# Sequential mutations in an antibody Fv against a Clr5 domain-containing protein

The target was a Clr5 domain-containing protein from Sclerotiniaceae, possibly a single domain of it.

Target sequence: METQTIEFTVEQLLDLHRYWITELFIMDKKSEEEIVNLLHHHQINITSHTLHSYLSNWNLLTPRKR

Starting binder, an antibody Fv (VH and VL): VH: QVQLQESGPGLVKPSETLSLTCTVSGGSISNERYLWGWIRQPPGKGLEWIGSIYYTGITGYNPSLKSRVTISVDTSKNQFSLKMNSMTAADTAVYYCARQTAFRVRPGSPEYTEAIDYWGQGTLVTVSS VL: QSALTQPPSVSGAPGQRVAISCTGSSAYIGAGNPVHWYQQLPRTAPKLLIYGGSNRPSGVPDRFSGSQSGTSASLVITGLQPEDEADYFCQSYQFSIISFVFGTGTKVTVL

The two are predicted to dock like this:
């Protein structure tokens, strides 16, 4: 395991790729589970709980009502 | 419409520190969509990524250069900067600043990637003994 | 260490077809790590030519095309023009380590 030293925290990677994750959630209407799976595919290992808190912090969980 | 311009000295003495600044015009550096990068090219050779910075200060570096490179951002001046310590003749190169942005991999795909959509003109830095 | 390999040079006559390969390990070329291509005309900065394996930015002629499969990508120029004489670089990005890796570069010569 040559890359055993963590270069970036999960928090840093989520913040740095905020635009991409926002587009997935808002524009592509992906579920949180689908987004977690896409992030795992890119070796960004987060939980649904962590993703949920970031979406909340980014104000993306606000309901849209008439 | 976005323009990137490198500025700094063209001549650096061996063992000294290179300091370059990239000024961004036609758009804001404080943007969640973009990373801001430094790339160099020795004369007649290929491109080498040095590092990239997000406007919040999160920075990624080429592992081979990381020990002597610092990239920083000044959002109030719409600029980002490169410092590289302990310069040698092998560091003589054209230095480019660049904007990196997310692109959709295919129409309709949820997959995204990052590529460089704007490059500065480049500035030659010569390390003379 | 460069992880993306390109032929040092390719050549063709005007109107001909040339292809440039870009190869690397699955860590650099594969699902989720699409390849980008840059054209660098003599004494100029590079410019984005192809992104995401096969997409052309606005203003890039359709004689430039890209494809990607497995650990390999290809840039094809059809109808070769004298102004296509330039250096061409592939590049990949990895999200988890914020890594930009360039290919070794290919000089295209128009005969």

All structures and binding outcomes reported here were computed; none was measured. Residues are numbered sequentially along each chain.

## Heavy-chain Y112W + light-chain G32E

The first step changed the starting design, which served as the initial reference. Heavy-chain Y112, in CDR-H3, lay against target W20; light-chain G32, in CDR-L1, had no steady target contact. The pair was flagged as probably tighter than the reference, and both mutations were carried forward. In the model, W112 reached target Y19, W20 and E23, while E32 met target H41. The larger aromatic surface of tryptophan may have helped, but the two contributions were not separated.

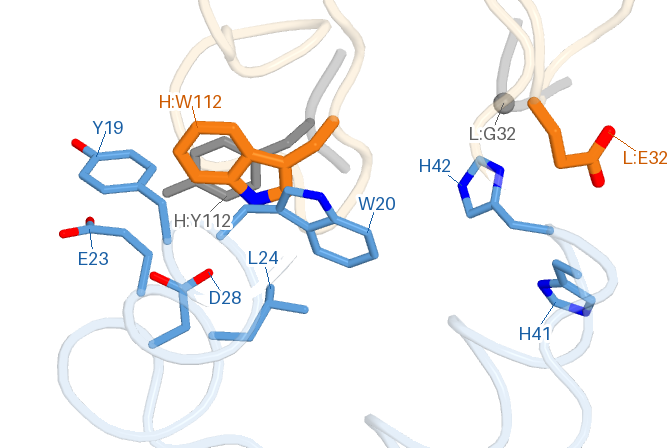
Close-up of heavy-chain Y112W and light-chain G32E, with the old side chains in gray, the new ones in orange and target residues including Y19, W20, E23 and H41 in blue. Here and below, any dashes link polar atoms that lie close in one sampled model; the discussion ignores those that don't recur across predictions.

## Heavy-chain I58L

Heavy-chain I58, in CDR-H2, sat against target F8, Q12 and L16. Summed up in a word, the predicted effect of I58L was neutral, and the reference was kept. L58 held its contacts with Q12 and L16 but lost the one with F8. Leucine is as greasy as isoleucine and similar in size, which probably explains the small effect.

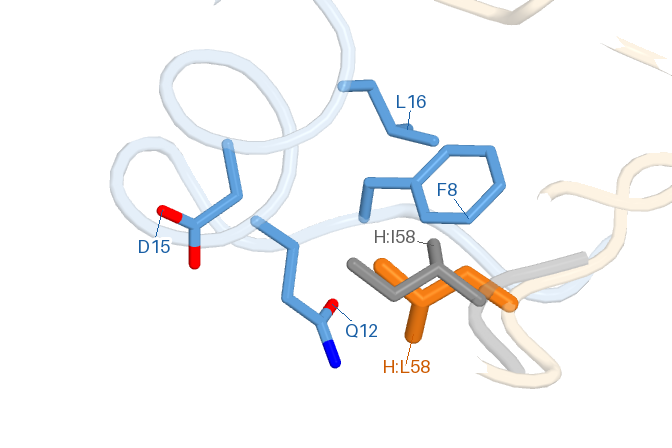
Close-up of heavy-chain I58L with target residues F8, Q12, D15 and L16.

## Heavy-chain R33W

Heavy-chain R33, in CDR-H1, rested on target Y19. Within the binder, the R33W change was predicted to decrease affinity for the target by a large margin, so the reference stood. The model did not settle on a reliable placement, and no contacts can be read for W33. Loss of the arginine's positive charge may have contributed.

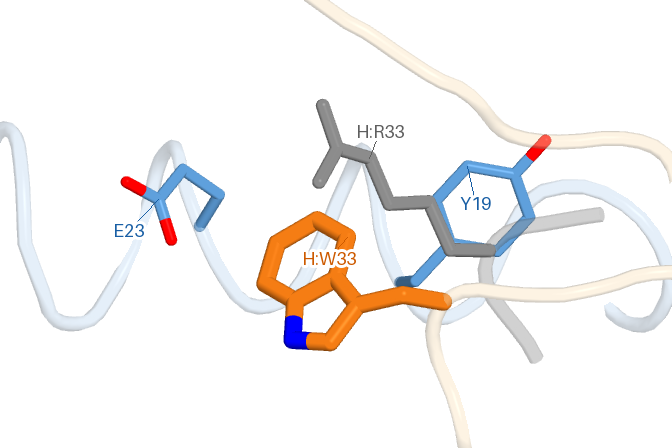
Close-up of heavy-chain R33W with target residues Y19 and E23.

## Heavy-chain T59S + heavy-chain G60L + light-chain S96I

Heavy-chain T59 and G60, in CDR-H2, made only marginal contact with target F8, while light-chain S96, in CDR-L3, lay against target Q43. The thing to know about this trio is that it was predicted to leave the interaction with the target essentially alone; none of the three was adopted. S59 remained marginal, L60 gained a fuller contact with F8, and I96 stayed on Q43. Elsewhere, light-chain I98 lost its contact with F8, which may have offset the gain at L60.

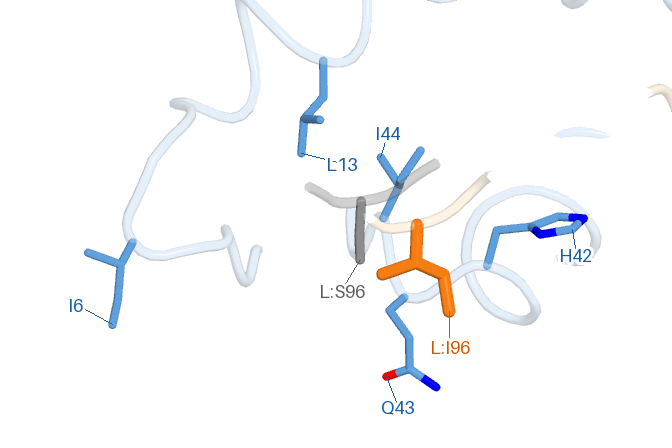
Close-up of light-chain S96I with target residues I6, L13, H42, Q43 and I44.

## Heavy-chain R33S

This step returned to heavy-chain R33 and its contact with target Y19, this time with a small, neutral replacement. Compared with the reference, R33S was predicted to produce looser binding, and it was not kept. S33 still touched Y19, but the salt bridge between heavy-chain R104 and target E23 disappeared. As with R33W, the lost positive charge is a plausible cause.

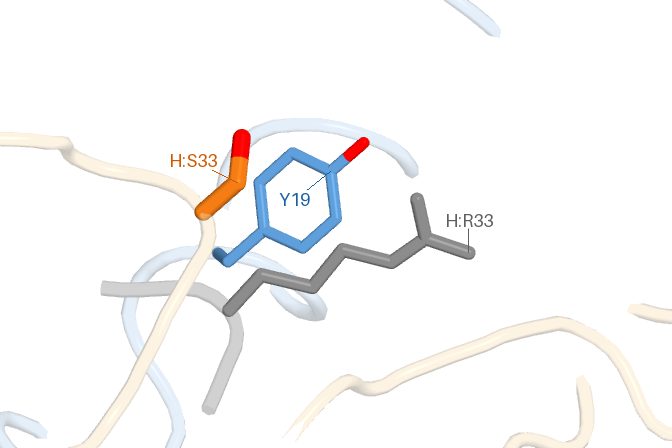
Close-up of heavy-chain R33S with target residue Y19.

## Light-chain S96F

In the reference, light-chain S96 again had only target Q43 as a neighbor. For S96F, the predicted outcome was a gain of affinity, and the mutation was carried forward. The binder shifted somewhat on the target, and F96 lay against target H17, W20, H42 and I44. A large aromatic side chain probably suited this mostly aromatic and greasy surface better than a small polar one.

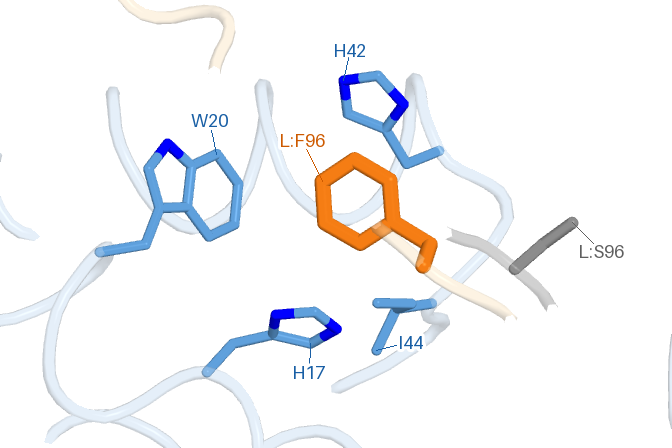
Close-up of light-chain S96F, with the old binder laid onto the new pose and target residues H17, W20, H42 and I44.

## Heavy-chain E32S

Heavy-chain E32, in CDR-H1, contacted target R18 and Y19. E32S was flagged as probably tighter than the reference, and it became part of the new one. S32 touched the same two residues, so the contacts do not explain the gain. One possibility is that a small neutral side chain was less costly to bury than a charged one.

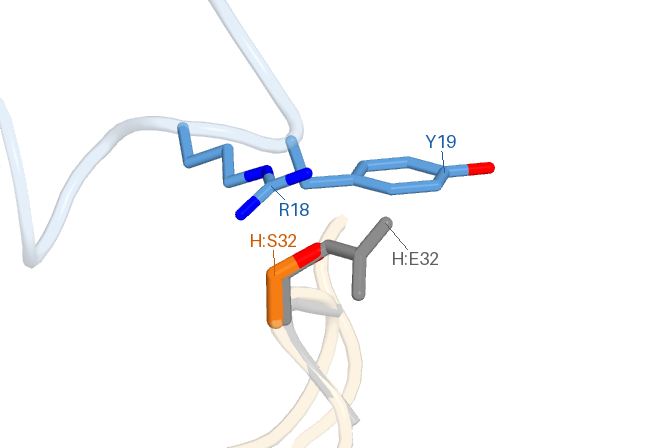
Close-up of heavy-chain E32S with target residues R18 and Y19.

## Light-chain E32D

Light-chain E32, introduced in the first step, had only a slight contact with target H41. In a word, the predicted effect of E32D was neutral, and the glutamate was retained. D32 made a similarly slight contact, now with target H42. The negative charge was preserved at the edge of the interface, so little change would be expected.

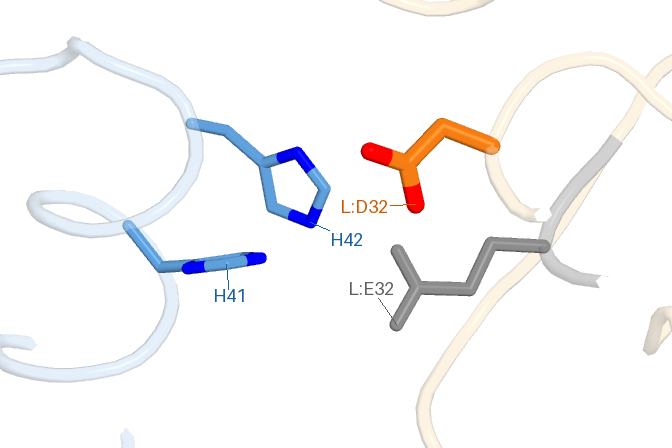
Close-up of light-chain E32D with target residues H41 and H42.

## Heavy-chain S32H + heavy-chain R33I + heavy-chain I58M

Here heavy-chain S32 touched target R18 and Y19, R33 touched Y19, and I58 lay against F8, Q12, D15 and L16. Within the binder, the triple change was predicted to decrease affinity for the target severely, and it was rejected. The pose shifted. H32 and I33 both contacted Y19, while M58 exchanged F8 for target E11. Heavy-chain Y54 also lost its hydrogen bond to the backbone of target D15. Loss of the charge at position 33 may have mattered again, but the three mutations cannot be told apart.

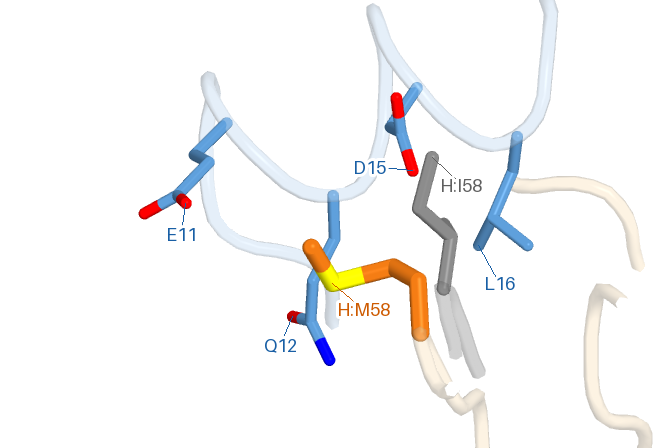
Close-up of heavy-chain I58M, with the old binder laid onto the new pose and target residues E11, Q12, D15 and L16.

## Light-chain I98N

Light-chain I98, in CDR-L3, was set against target F8 and L16. The thing to know about I98N is that it was predicted to weaken the interaction with the target greatly; the isoleucine stayed. N98 touched L16 and H17 but no longer F8, and light-chain F96 lost its contacts with H17 and W20. A polar amide was probably a poor match for this greasy patch.

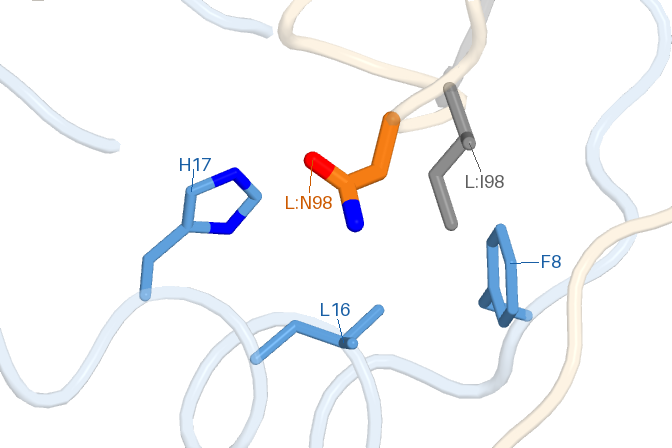
Close-up of light-chain I98N with target residues F8, L16 and H17.

## Heavy-chain W112F + light-chain F95Y + light-chain F96P

All three residues were in direct contact: heavy-chain W112 with target Y19, W20 and E23; light-chain F95 with H17 and W20; and light-chain F96 with H17, W20, H42 and I44. Compared with the reference, the combination was predicted to produce much looser binding, and it was discarded. The binder adopted a different pose, in which F112 and P96 had no steady contact and Y95 formed a hydrogen bond to the backbone of target W58. Reduced side-chain surface at positions 112 and 96 may have contributed, though no single mutation can be blamed.

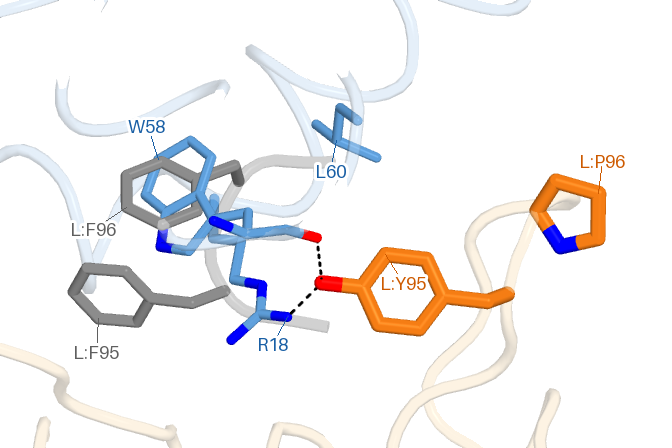
Close-up of light-chain F96P and F95Y, with the old binder laid onto the new pose and target residues R18, W58 and L60.

## Light-chain S99T

Light-chain S99, in CDR-L3, had no steady contact with the target. For S99T, the predicted outcome was no change in affinity, and the reference was unaltered. T99 had no steady contact either, and swapping one small hydroxyl-bearing residue for another away from the interface would be expected to matter little.

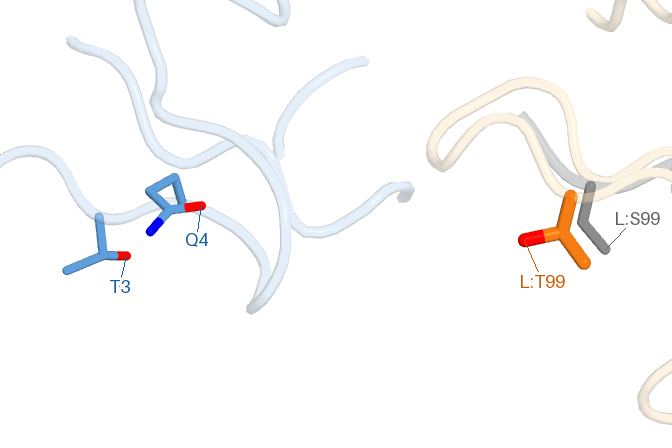
Close-up of light-chain S99T with target residues T3 and Q4.

## Heavy-chain A102S + heavy-chain E114R + light-chain F96I

Heavy-chain A102 and E114, both in CDR-H3, had no steady target contact, whereas light-chain F96 covered target H17, W20, H42 and I44. The trio was flagged as probably tighter than the reference, and all three mutations were carried forward. S102 came marginally near Y19, and R114 near L16 and H17. I96 kept W20, H42 and I44, and its backbone formed a hydrogen bond to H17. Isoleucine preserved a greasy surface at position 96, but the source of the gain was not isolated.

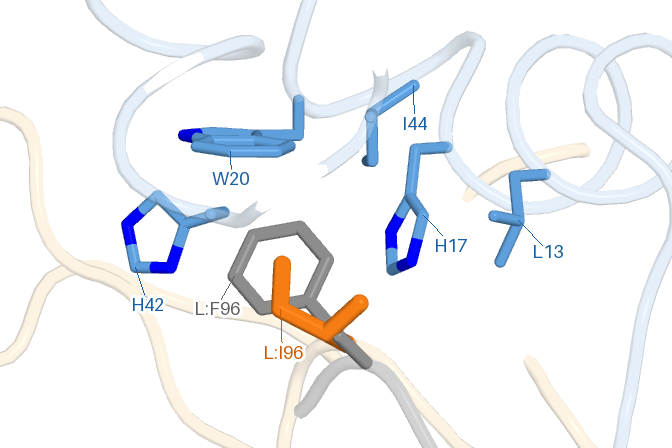
Close-up of light-chain F96I with target residues L13, H17, W20, H42 and I44.

## Heavy-chain I58F + heavy-chain P110F

Heavy-chain I58 contacted target F8, Q12, D15 and L16. P110, in CDR-H3, lay against L38 and formed a backbone hydrogen bond to W20. In a word, the predicted effect of the pair was worse, and neither mutation was kept. F58 lost D15; F110 kept the hydrogen bond but moved to L24, D28 and K30. Heavy-chain L35 and light-chain I96 also lost contacts, with L16 and W20 respectively. The added aromatic bulk may have disturbed these neighbors.

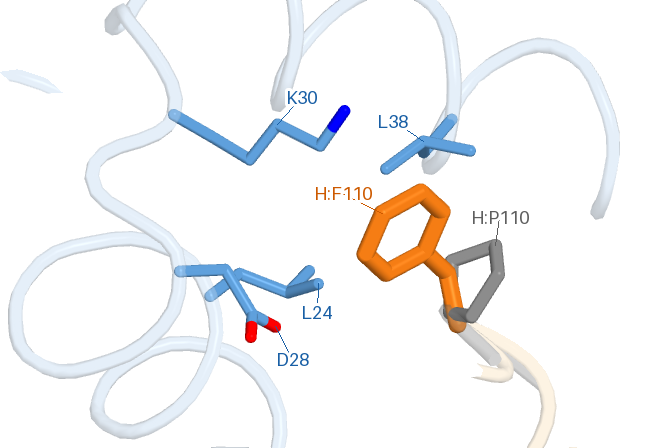
Close-up of heavy-chain P110F with target residues L24, D28, K30 and L38.

## Heavy-chain R104K

Heavy-chain R104, in CDR-H3, formed a salt bridge with target D28. Within the binder, the R104K change was predicted not to alter affinity for the target, and the arginine was retained. K104 made the same salt bridge, consistent with positive charge being the main requirement there.

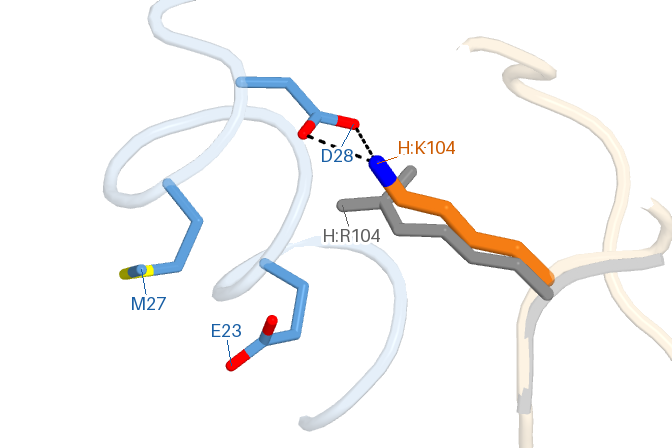
Close-up of heavy-chain R104K with target residues E23, M27 and D28.

## Heavy-chain L35D

Heavy-chain L35, in CDR-H1, lay against target L16. The thing to know about L35D is that it was predicted to weaken the interaction with the target, and the reference remained in place. D35 had no steady target contact. A charged side chain probably could not replace the greasy contact with leucine.

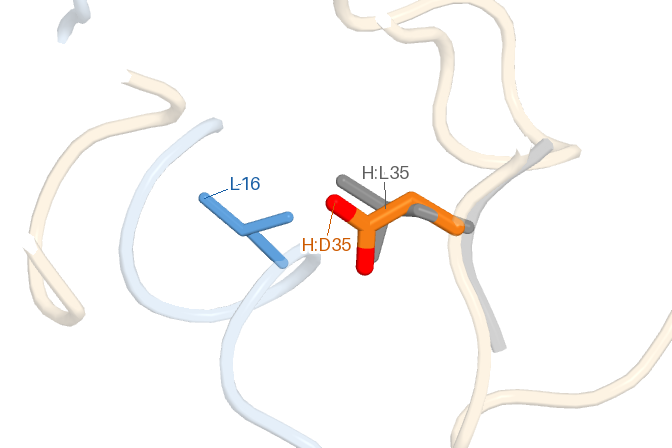
Close-up of heavy-chain L35D with target residue L16.

## Final design

The best design was the reference set by heavy-chain A102S + E114R and light-chain F96I. It also carried heavy-chain E32S and Y112W and light-chain G32E, and it was predicted to bind far better than the starting design.

Final binder: VH: QVQLQESGPGLVKPSETLSLTCTVSGGSISNSRYLWGWIRQPPGKGLEWIGSIYYTGITGYNPSLKSRVTISVDTSKNQFSLKMNSMTAADTAVYYCARQTSFRVRPGSPEWTRAIDYWGQGTLVTVSS VL: QSALTQPPSVSGAPGQRVAISCTGSSAYIGAENPVHWYQQLPRTAPKLLIYGGSNRPSGVPDRFSGSQSGTSASLVITGLQPEDEADYFCQSYQFIIISFVFGTGTKVTVL

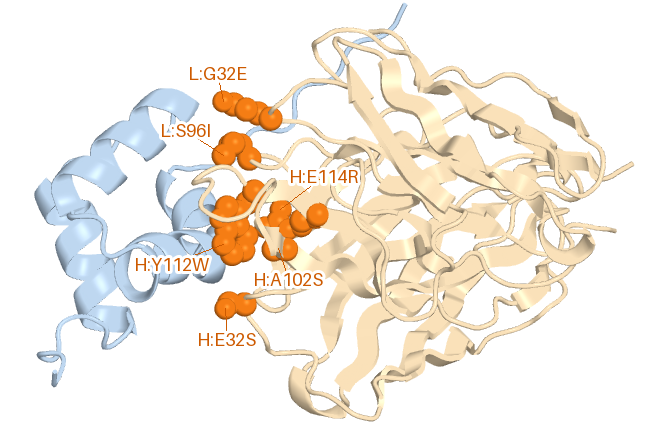
The whole final complex, with the target in pale blue, the binder in pale orange and the side chains that differ from the start as orange spheres.

## What this target wants from a binder

The predictions favored a greasy and aromatic core with a few well-placed charges. On the light chain, position 98 needed a greasy side chain against target F8 and L16, and asparagine was strongly disfavored. Position 96 favored phenylalanine over serine when tested alone. Isoleucine there was neutral in one combination and part of a gain in another, while proline appeared only in a combination that failed badly.

On the heavy chain, L35 should stay greasy against target L16. Position 58 tolerated isoleucine or leucine; methionine and phenylalanine appeared only in losing combinations, so their own effects remain uncertain. Tryptophan at 112 is a reasonable choice beside target Y19 and W20, although it was never tested alone.

R33 is best left alone: tryptophan and serine each lowered predicted affinity, and isoleucine was present in a combination that did so too. At 104, either arginine or lysine could pair with target D28. At 32, serine was preferred to glutamate, even though target R18 is positively charged, so an opposite charge nearby was no guarantee of a gain. Light-chain positions 32, as glutamate or aspartate, and 99, as serine or threonine, offered little leverage in these exchanges.